Designing a minibinder for a winged helix-turn-helix protein

A lone tryptophan sits among leucines and lysines on a helical face of the target, a winged helix-turn-helix domain-containing protein from Candidatus Bathyarchaeota. Every structure and binding effect described here is computed rather than measured.

Target sequence: MSLQEYLKEKLWPILVKTVHASVMYPNHKAYTRETILQEKSDITASELANRLNMSLGEALVILHELEEERKSPA

Starting binder, 76 residues: STPAEVLRTQILETAARIIVAENPSGAEVQQMVKDAGTAKDKKAVAKEMKKRVGPRLRRILDENIAVLDEMEKAEN

The predicted pose of the binder on its target:
């Protein structure tokens, strides 16, 4: 495992915790799932961040979580 | 910047946006957002943010600082 891969494994959970601390996160995620991805399924994190006026980090987390839900529905 | 550097930046920018939303006034808060996006020394920025936040974000910032310390030890 490279140093960069190790750091990403350590830093990603911290970003997730930070994003989840935002009171708007549940609303941003739901709106992305129910409206934005239905209109544009290939939206980028940058486009999502601009559209909802949130950090790129929140957009990265939301899109990652929704993609993981699609691949592995419980 | 590298993927790890992007993650470090986004942790701080996301935290800064939460702080701004909770305290929408003051030049100090606006400077915090600027520093989160542009600083070369992310650990110093995280330490300054810790002085101004509640327990939840402080814990998150402590975790970020600990990872940066692990990086420094691993490289030395």
């Amino acid at each position: 495992m490279s140093l960069q891969e190790y750091l990403k494994e350590k830093l990603w959970p911290i970003l997730v915790k930070t994003v989840h601390a935002s009171v708007m996160y549940p609303n941003h995620k739901a709106y992305t799932r129910e409206t934005i991805l239905q209109e544009k399924s290939d939206i980028t994190a940058s486009e999502l961040a601009n559209r909802l006026n949130m950090s790129l980090g929140e957009a990265l987390v939301i899109l990652h979580e929704l993609e993981e839900e699609r691949k592995s529905p419980a | 910047s590298t993927p790890a550097e992007v993650l470090r930046t986004q942790i701080l920018e996301t935290a800064a946006r939460i702080i701004v939303a909770e305290n929408p006034s003051g030049a100090e808060v606006q400077q915090m957002v600027k520093d989160a996006g542009t600083a070369k020394d992310k650990k110093a920025v995280a330490k300054e943010m810790k002085k101004r936040v509640g327990p939840r974000l402080r814990r998150i910032l402590d975790e970020n600082i600990a990872v940066l310390d692990e990086m420094e030890k691993a490289e030395n």

The binder's helix 1 runs along the target from Leu7 to Ser22, passing Trp12, and also reaches Asn53 to Gly57. Its helix 4 lies alongside, meeting the target from Tyr6 to Ala21. Each design mutates the reference, meaning the best binder so far, and is compared with it.

Design 1. Leu7 to Asn with Arg56 to Phe is expected to hurt greatly. In the reference, binder Leu7 on helix 1 nestles against target Lys8, Leu11 and Trp12, while Arg56 on helix 4 hydrogen-bonds to the backbone of target Ala21. The variant has no reliable binding geometry, perhaps because polar asparagine suits the greasy patch poorly.

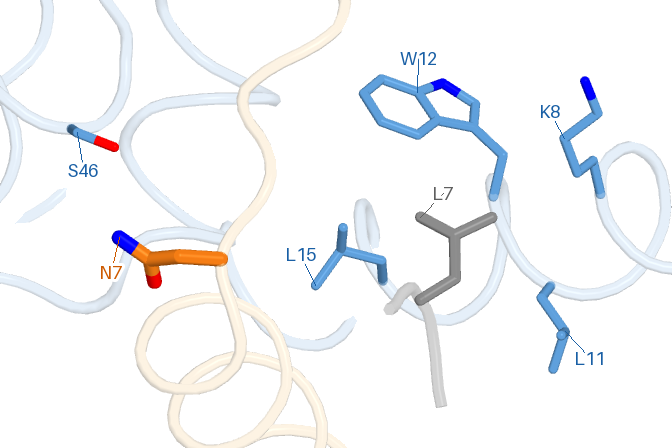
Leu7 to Asn, overlaid on the reference pose, with the old side chain gray, the new one orange and target residues including Lys8, Leu11 and Trp12 blue. Dashes in these pictures mark polar contacts in a single prediction; the description keeps to bonds found in a majority of the models.

Design 2. With Glu63 to Ala and Glu70 to Phe, predicted affinity decreases sharply. These helix 4 glutamates supply, respectively, a salt bridge to target Lys17 and a hydrogen bond to target Tyr6. Neither replacement can make those bonds, which may be why the binder's placement becomes uncertain.

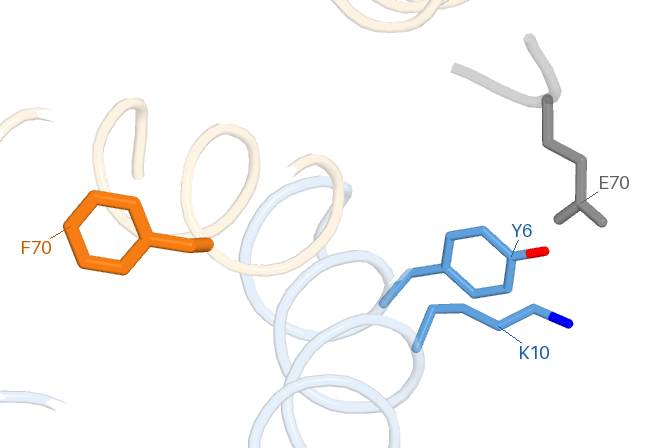
Glu70 to Phe, overlaid on the reference pose beside target Tyr6 and Lys10.

Design 3. Leu57 to Arg and Glu70 to Asp, both on helix 4, are computed to be highly unfavorable together. Leu57 only grazes target Ala21, so a charge there may instead disturb the binder's own packing, while the shorter aspartate may fall short of target Tyr6. No dependable complex emerges to check either idea.

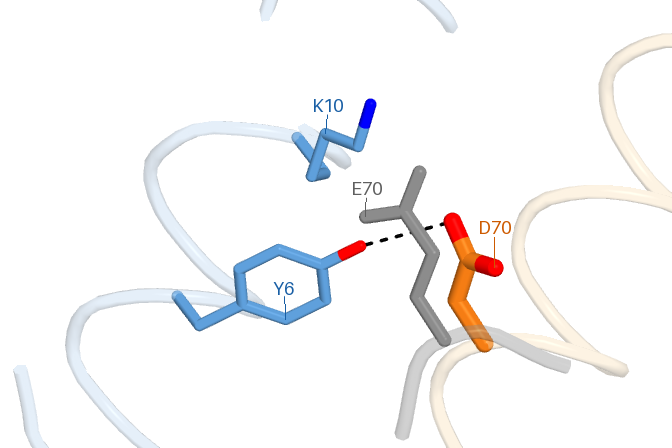
Glu70 to Asp, with target Tyr6 and Lys10.

Design 4. Gln10 to Leu with Arg56 to Tyr leaves predicted affinity about the same. On helix 1, leucine still touches target Leu56 and Gly57 but loses glutamine's hydrogen bonds to their backbone, and tyrosine lets go of target Ala21. The binder shifts, shedding some other contacts while its Pro3 gains target Glu5, Tyr6 and Glu9, possibly in compensation. The reference stays.

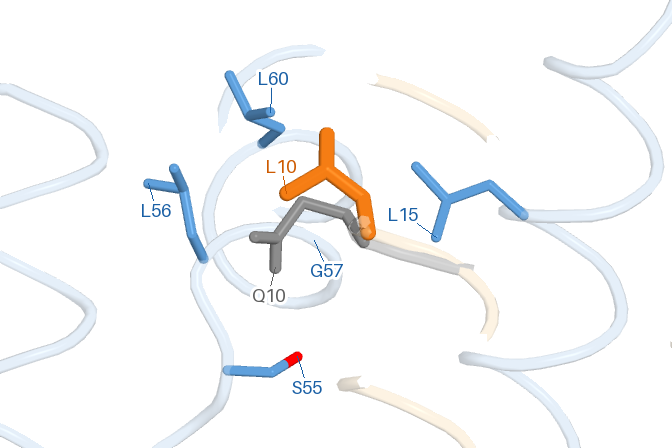
Gln10 to Leu, near target Leu56 and Gly57.

Design 5. Pro3 to Asp with Ile18 to Phe is expected to give a weaker binder. In the opening loop, aspartate largely loses proline's contact with target Lys8, though binder Ser1 gains a hydrogen bond there. On helix 1, Ile18 fits against target Thr18, Ala21 and Ser22, whereas phenylalanine keeps only Ser22, suggesting a poorer shape match.

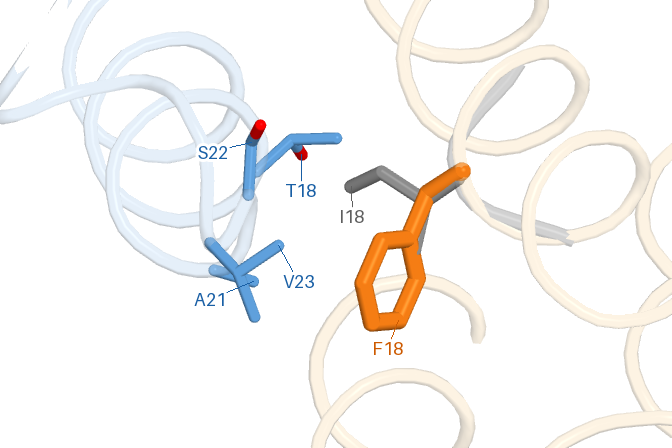
Ile18 to Phe, beside target Thr18, Ala21 and Ser22.

Design 6. Ile11 to Leu and Ile18 to Asn, both on helix 1, decrease predicted affinity steeply. Leucine retains target Leu11, Ile14 and Leu15. Asparagine trades packing against target Thr18 and Ala21 for a hydrogen bond to the Thr18 backbone, which may not repay the cost of taking an amide out of water.

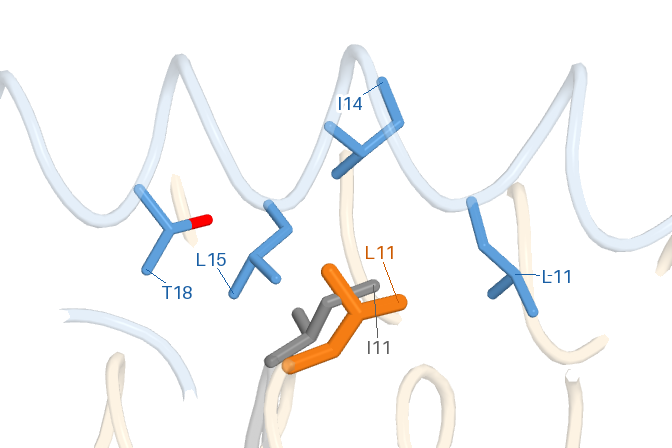
Ile11 to Leu, among target Leu11, Ile14 and Leu15.

Design 7. Leu7 to Glu with Val67 to Gln is expected to hurt badly. Binder Leu7 covers the target's Trp12 patch, and Val67 on helix 4 rests on target Lys10, Leu11 and Ile14. The variant cannot be placed reliably, plausibly because both mutations bring polar groups to largely nonpolar surface.

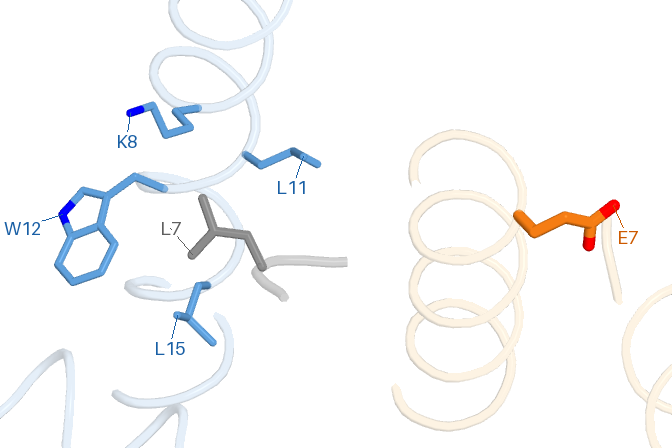
Leu7 to Glu, overlaid on the reference pose near target Lys8, Leu11 and Trp12.

Design 8. Leu57 to Ile with Glu70 to Pro is expected to make a far weaker binder. The marginal contact of Leu57 with target Ala21 explains little. Proline, however, cannot hydrogen-bond to target Tyr6 as glutamate does and may distort helix 4. The bound arrangement is uncertain.

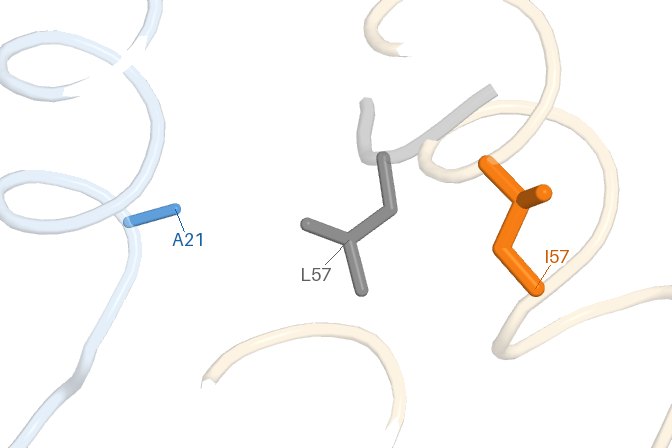
Leu57 to Ile, overlaid on the reference pose by target Ala21.

Design 9. The pair Arg56 to Lys and Asn64 to Asp is computed to be strongly unfavorable. Lysine may miss arginine's bond to target Ala21, and aspartate adds charge where helix 4 brushes target Leu11 and Ile14. Without a trustworthy complex, both remain conjectures.

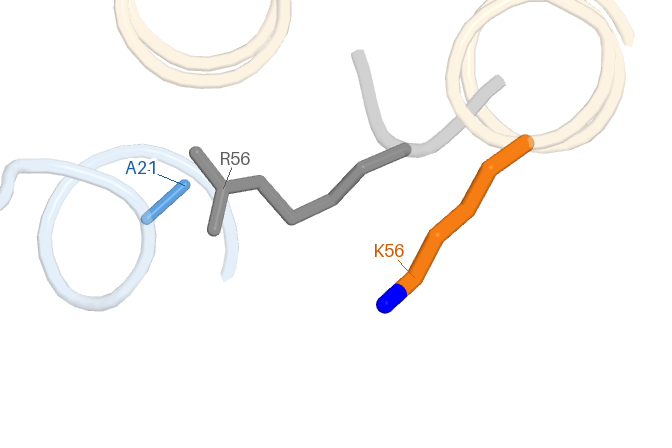
Arg56 to Lys, overlaid on the reference pose by target Ala21.

Design 10. After Arg56 to Tyr and Glu75 to Lys, predicted affinity decreases greatly, and no clear binding mode appears. The same tyrosine is tolerated in design 4, which points to Lys75 or the combination. Yet Glu75, at the end of helix 4, hardly reaches target Leu3, so the contacts leave this unexplained.

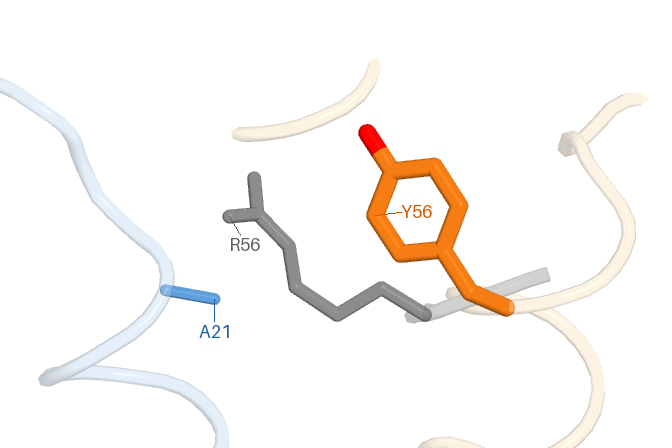
Arg56 to Tyr, overlaid on the reference pose by target Ala21.

Design 11. Ile11 to Tyr with Thr14 to Ala is expected to hurt severely. Tyrosine may crowd target Leu11, Ile14 and Leu15. One turn along helix 1, Thr14 touches target Thr18 and Val19 and hydrogen-bonds to target Ser55, a bond alanine cannot make. The variant's position is unresolved.

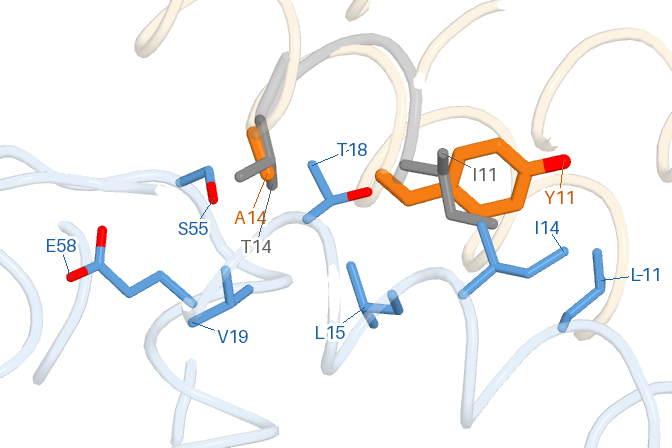
Ile11 to Tyr and Thr14 to Ala, with target Leu11, Ile14, Leu15, Thr18, Val19 and Ser55.

Design 12. With Ala15 to Phe and Arg17 to Lys, both on helix 1, predicted affinity increases. Phenylalanine leans on target Thr18, which alanine scarcely reaches. Lysine, like arginine, lies against target Met54 and Ser55 and hydrogen-bonds to Asn53. The added packing may help, although binder Arg8 and Ile60 lose target Leu11 and Thr18, respectively. Both mutations enter the reference.

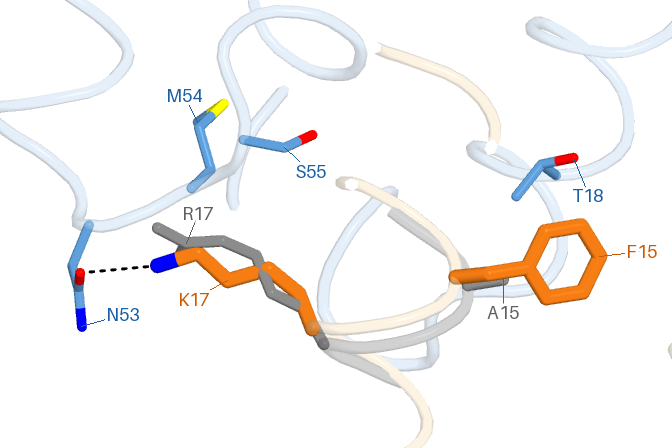
Ala15 to Phe and Arg17 to Lys, with target Thr18, Asn53, Met54 and Ser55.

Design 13. Ile11 to Val with Asp41 to Glu is expected to give a much stronger binder. Valine keeps target Ile14 and Leu15 but releases Leu11, while position 41 on helix 3 has no lasting target contact before or after. These contacts do not explain so large a gain, and neither mutation can be credited alone. Both are carried forward.

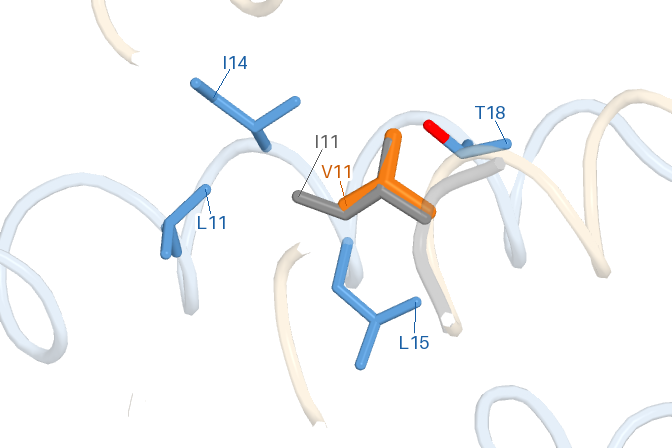
Ile11 to Val, among target Leu11, Ile14 and Leu15.

Design 14. Ile18 to Gln with Ile60 to Tyr is computed to be very unfavorable. Glutamine brings polarity where isoleucine meets target Thr18, Ala21 and Ser22, and tyrosine adds bulk where helix 4 meets target Lys17. Either could account for the lack of a convincing complex.

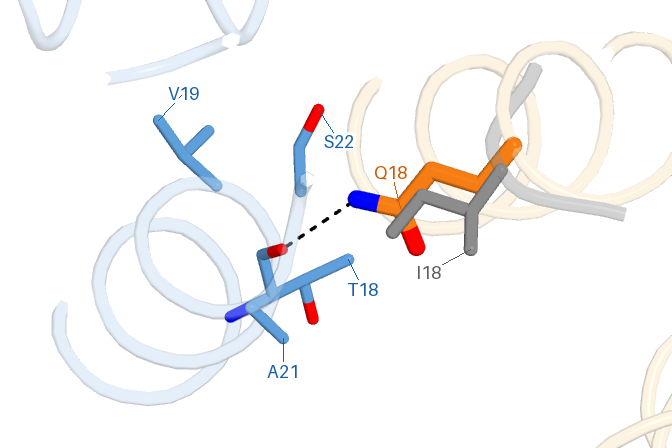
Ile18 to Gln, beside target Thr18, Ala21 and Ser22.

Design 15. Glu13 to Gln and Glu70 to Lys together decrease predicted affinity. Position 13 on helix 1 only skims target Ser55 either way. Lys70 still touches target Tyr6 but loses the hydrogen bond, and binder Lys17 slips off target Met54. Both losses may contribute.

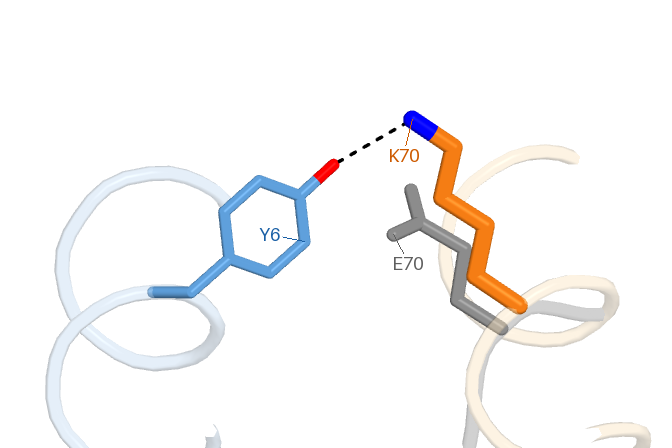
Glu70 to Lys, beside target Tyr6.

Design 16. Phe15 to Met with Asn23 to Asp is computed to be roughly neutral. Methionine also covers target Thr18, suggesting that a ring is not essential. Loop position 23 still makes no steady contact, and binder Lys17 loses a hydrogen bond to target Asn53. Neither mutation is kept.

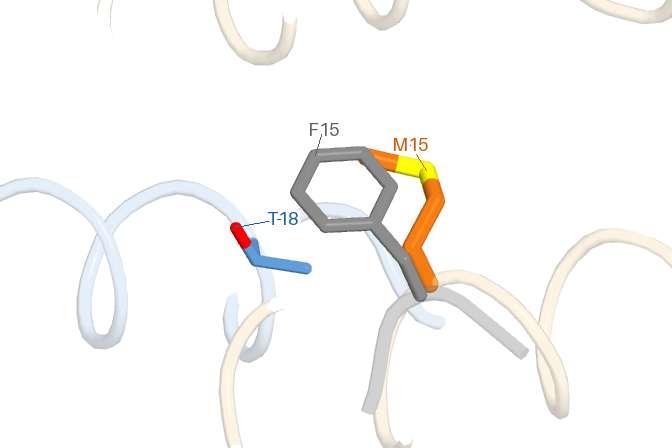
Phe15 to Met, beside target Thr18.

Design 17. Ile60 to Arg with Met71 to Gly is expected to hurt greatly. Arginine may be repelled by target Lys17, against which isoleucine rests. Glycine removes the side chain touching target Leu7 and may loosen helix 4. The resulting complex is too uncertain to interpret.

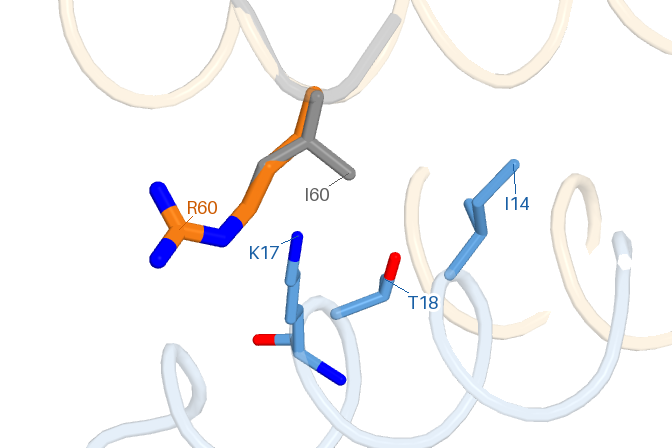
Ile60 to Arg, with target Ile14, Lys17 and Thr18.

Design 18. With Val11 to Ile and Ile60 to Leu, predicted affinity decreases sharply. Isoleucine regains target Leu11, leucine keeps target Lys17, and binder Glu70 loses its packing against target Tyr6. Such modest changes do not explain the size of the drop.

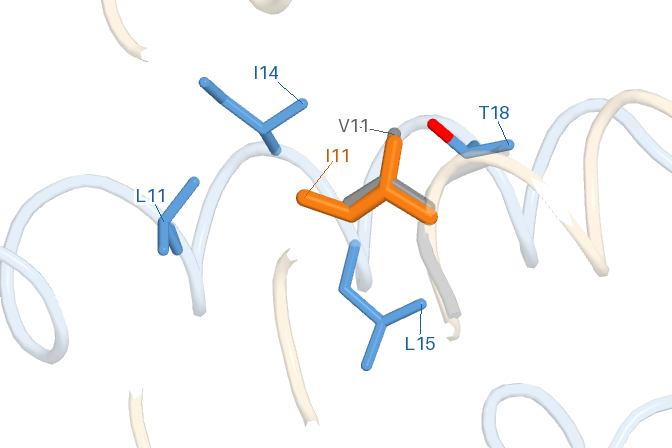
Val11 to Ile, among target Leu11, Ile14 and Leu15.

Design 19. Val11 to Ile with Lys17 to Gly leaves predicted affinity about level. Isoleucine again reaches target Leu11, while glycine gives up target Asn53, Met54 and Ser55. Isoleucine at 11 is therefore not always costly, and the lysine's contacts may be dispensable, unless the two effects offset. The reference stays.

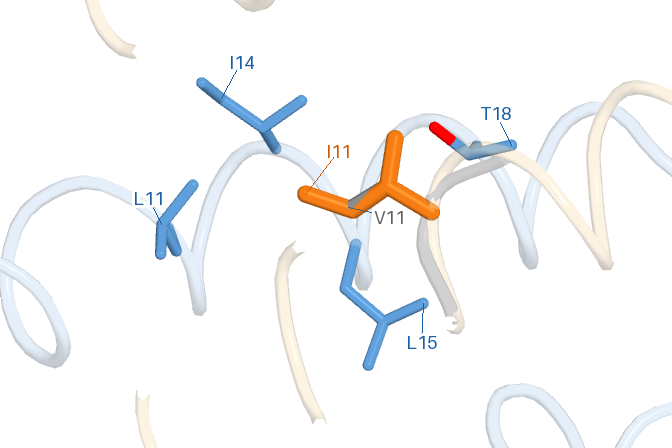
Val11 to Ile, with target Leu11, Ile14, Leu15 and Thr18.

The best overall is design 13, which carries Ile11 to Val, Ala15 to Phe, Arg17 to Lys and Asp41 to Glu. Its interface is modelled with confidence, and it is expected to be a far stronger binder than the start.

Final sequence: STPAEVLRTQVLETFAKIIVAENPSGAEVQQMVKDAGTAKEKKAVAKEMKKRVGPRLRRILDENIAVLDEMEKAEN

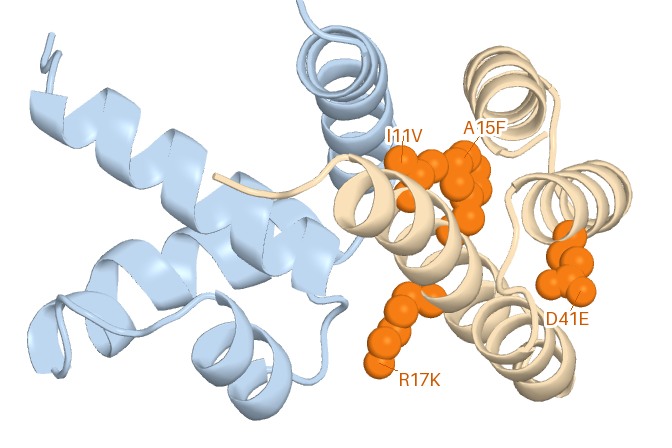
The final complex, with the target pale blue, the binder pale orange and side chains that differ from the start as orange spheres.

For this target, the predictions favor a nonpolar ridge on binder helix 1: Leu7 against the target's Trp12 patch, a compact branched Val11 against Ile14 and Leu15, phenylalanine or methionine at 15 over Thr18, and Ile18 by Ala21 and Ser22. Binder Thr14 adds a hydrogen bond to target Ser55, while the bonds from binder Gln10 and Lys17 appear more negotiable. On helix 4, they favor keeping hydrophobic Ile60, Val67 and Met71, with Glu63 and Glu70 reaching target Lys17 and Tyr6.

Because every mutation comes paired, advice on single positions is inference. With that caution, the predictions argue against polar side chains at binder positions 7, 18 and 67, aromatic rings at 11, 18 and 60, positive charge facing target Lys17, and proline or glycine in helix 4.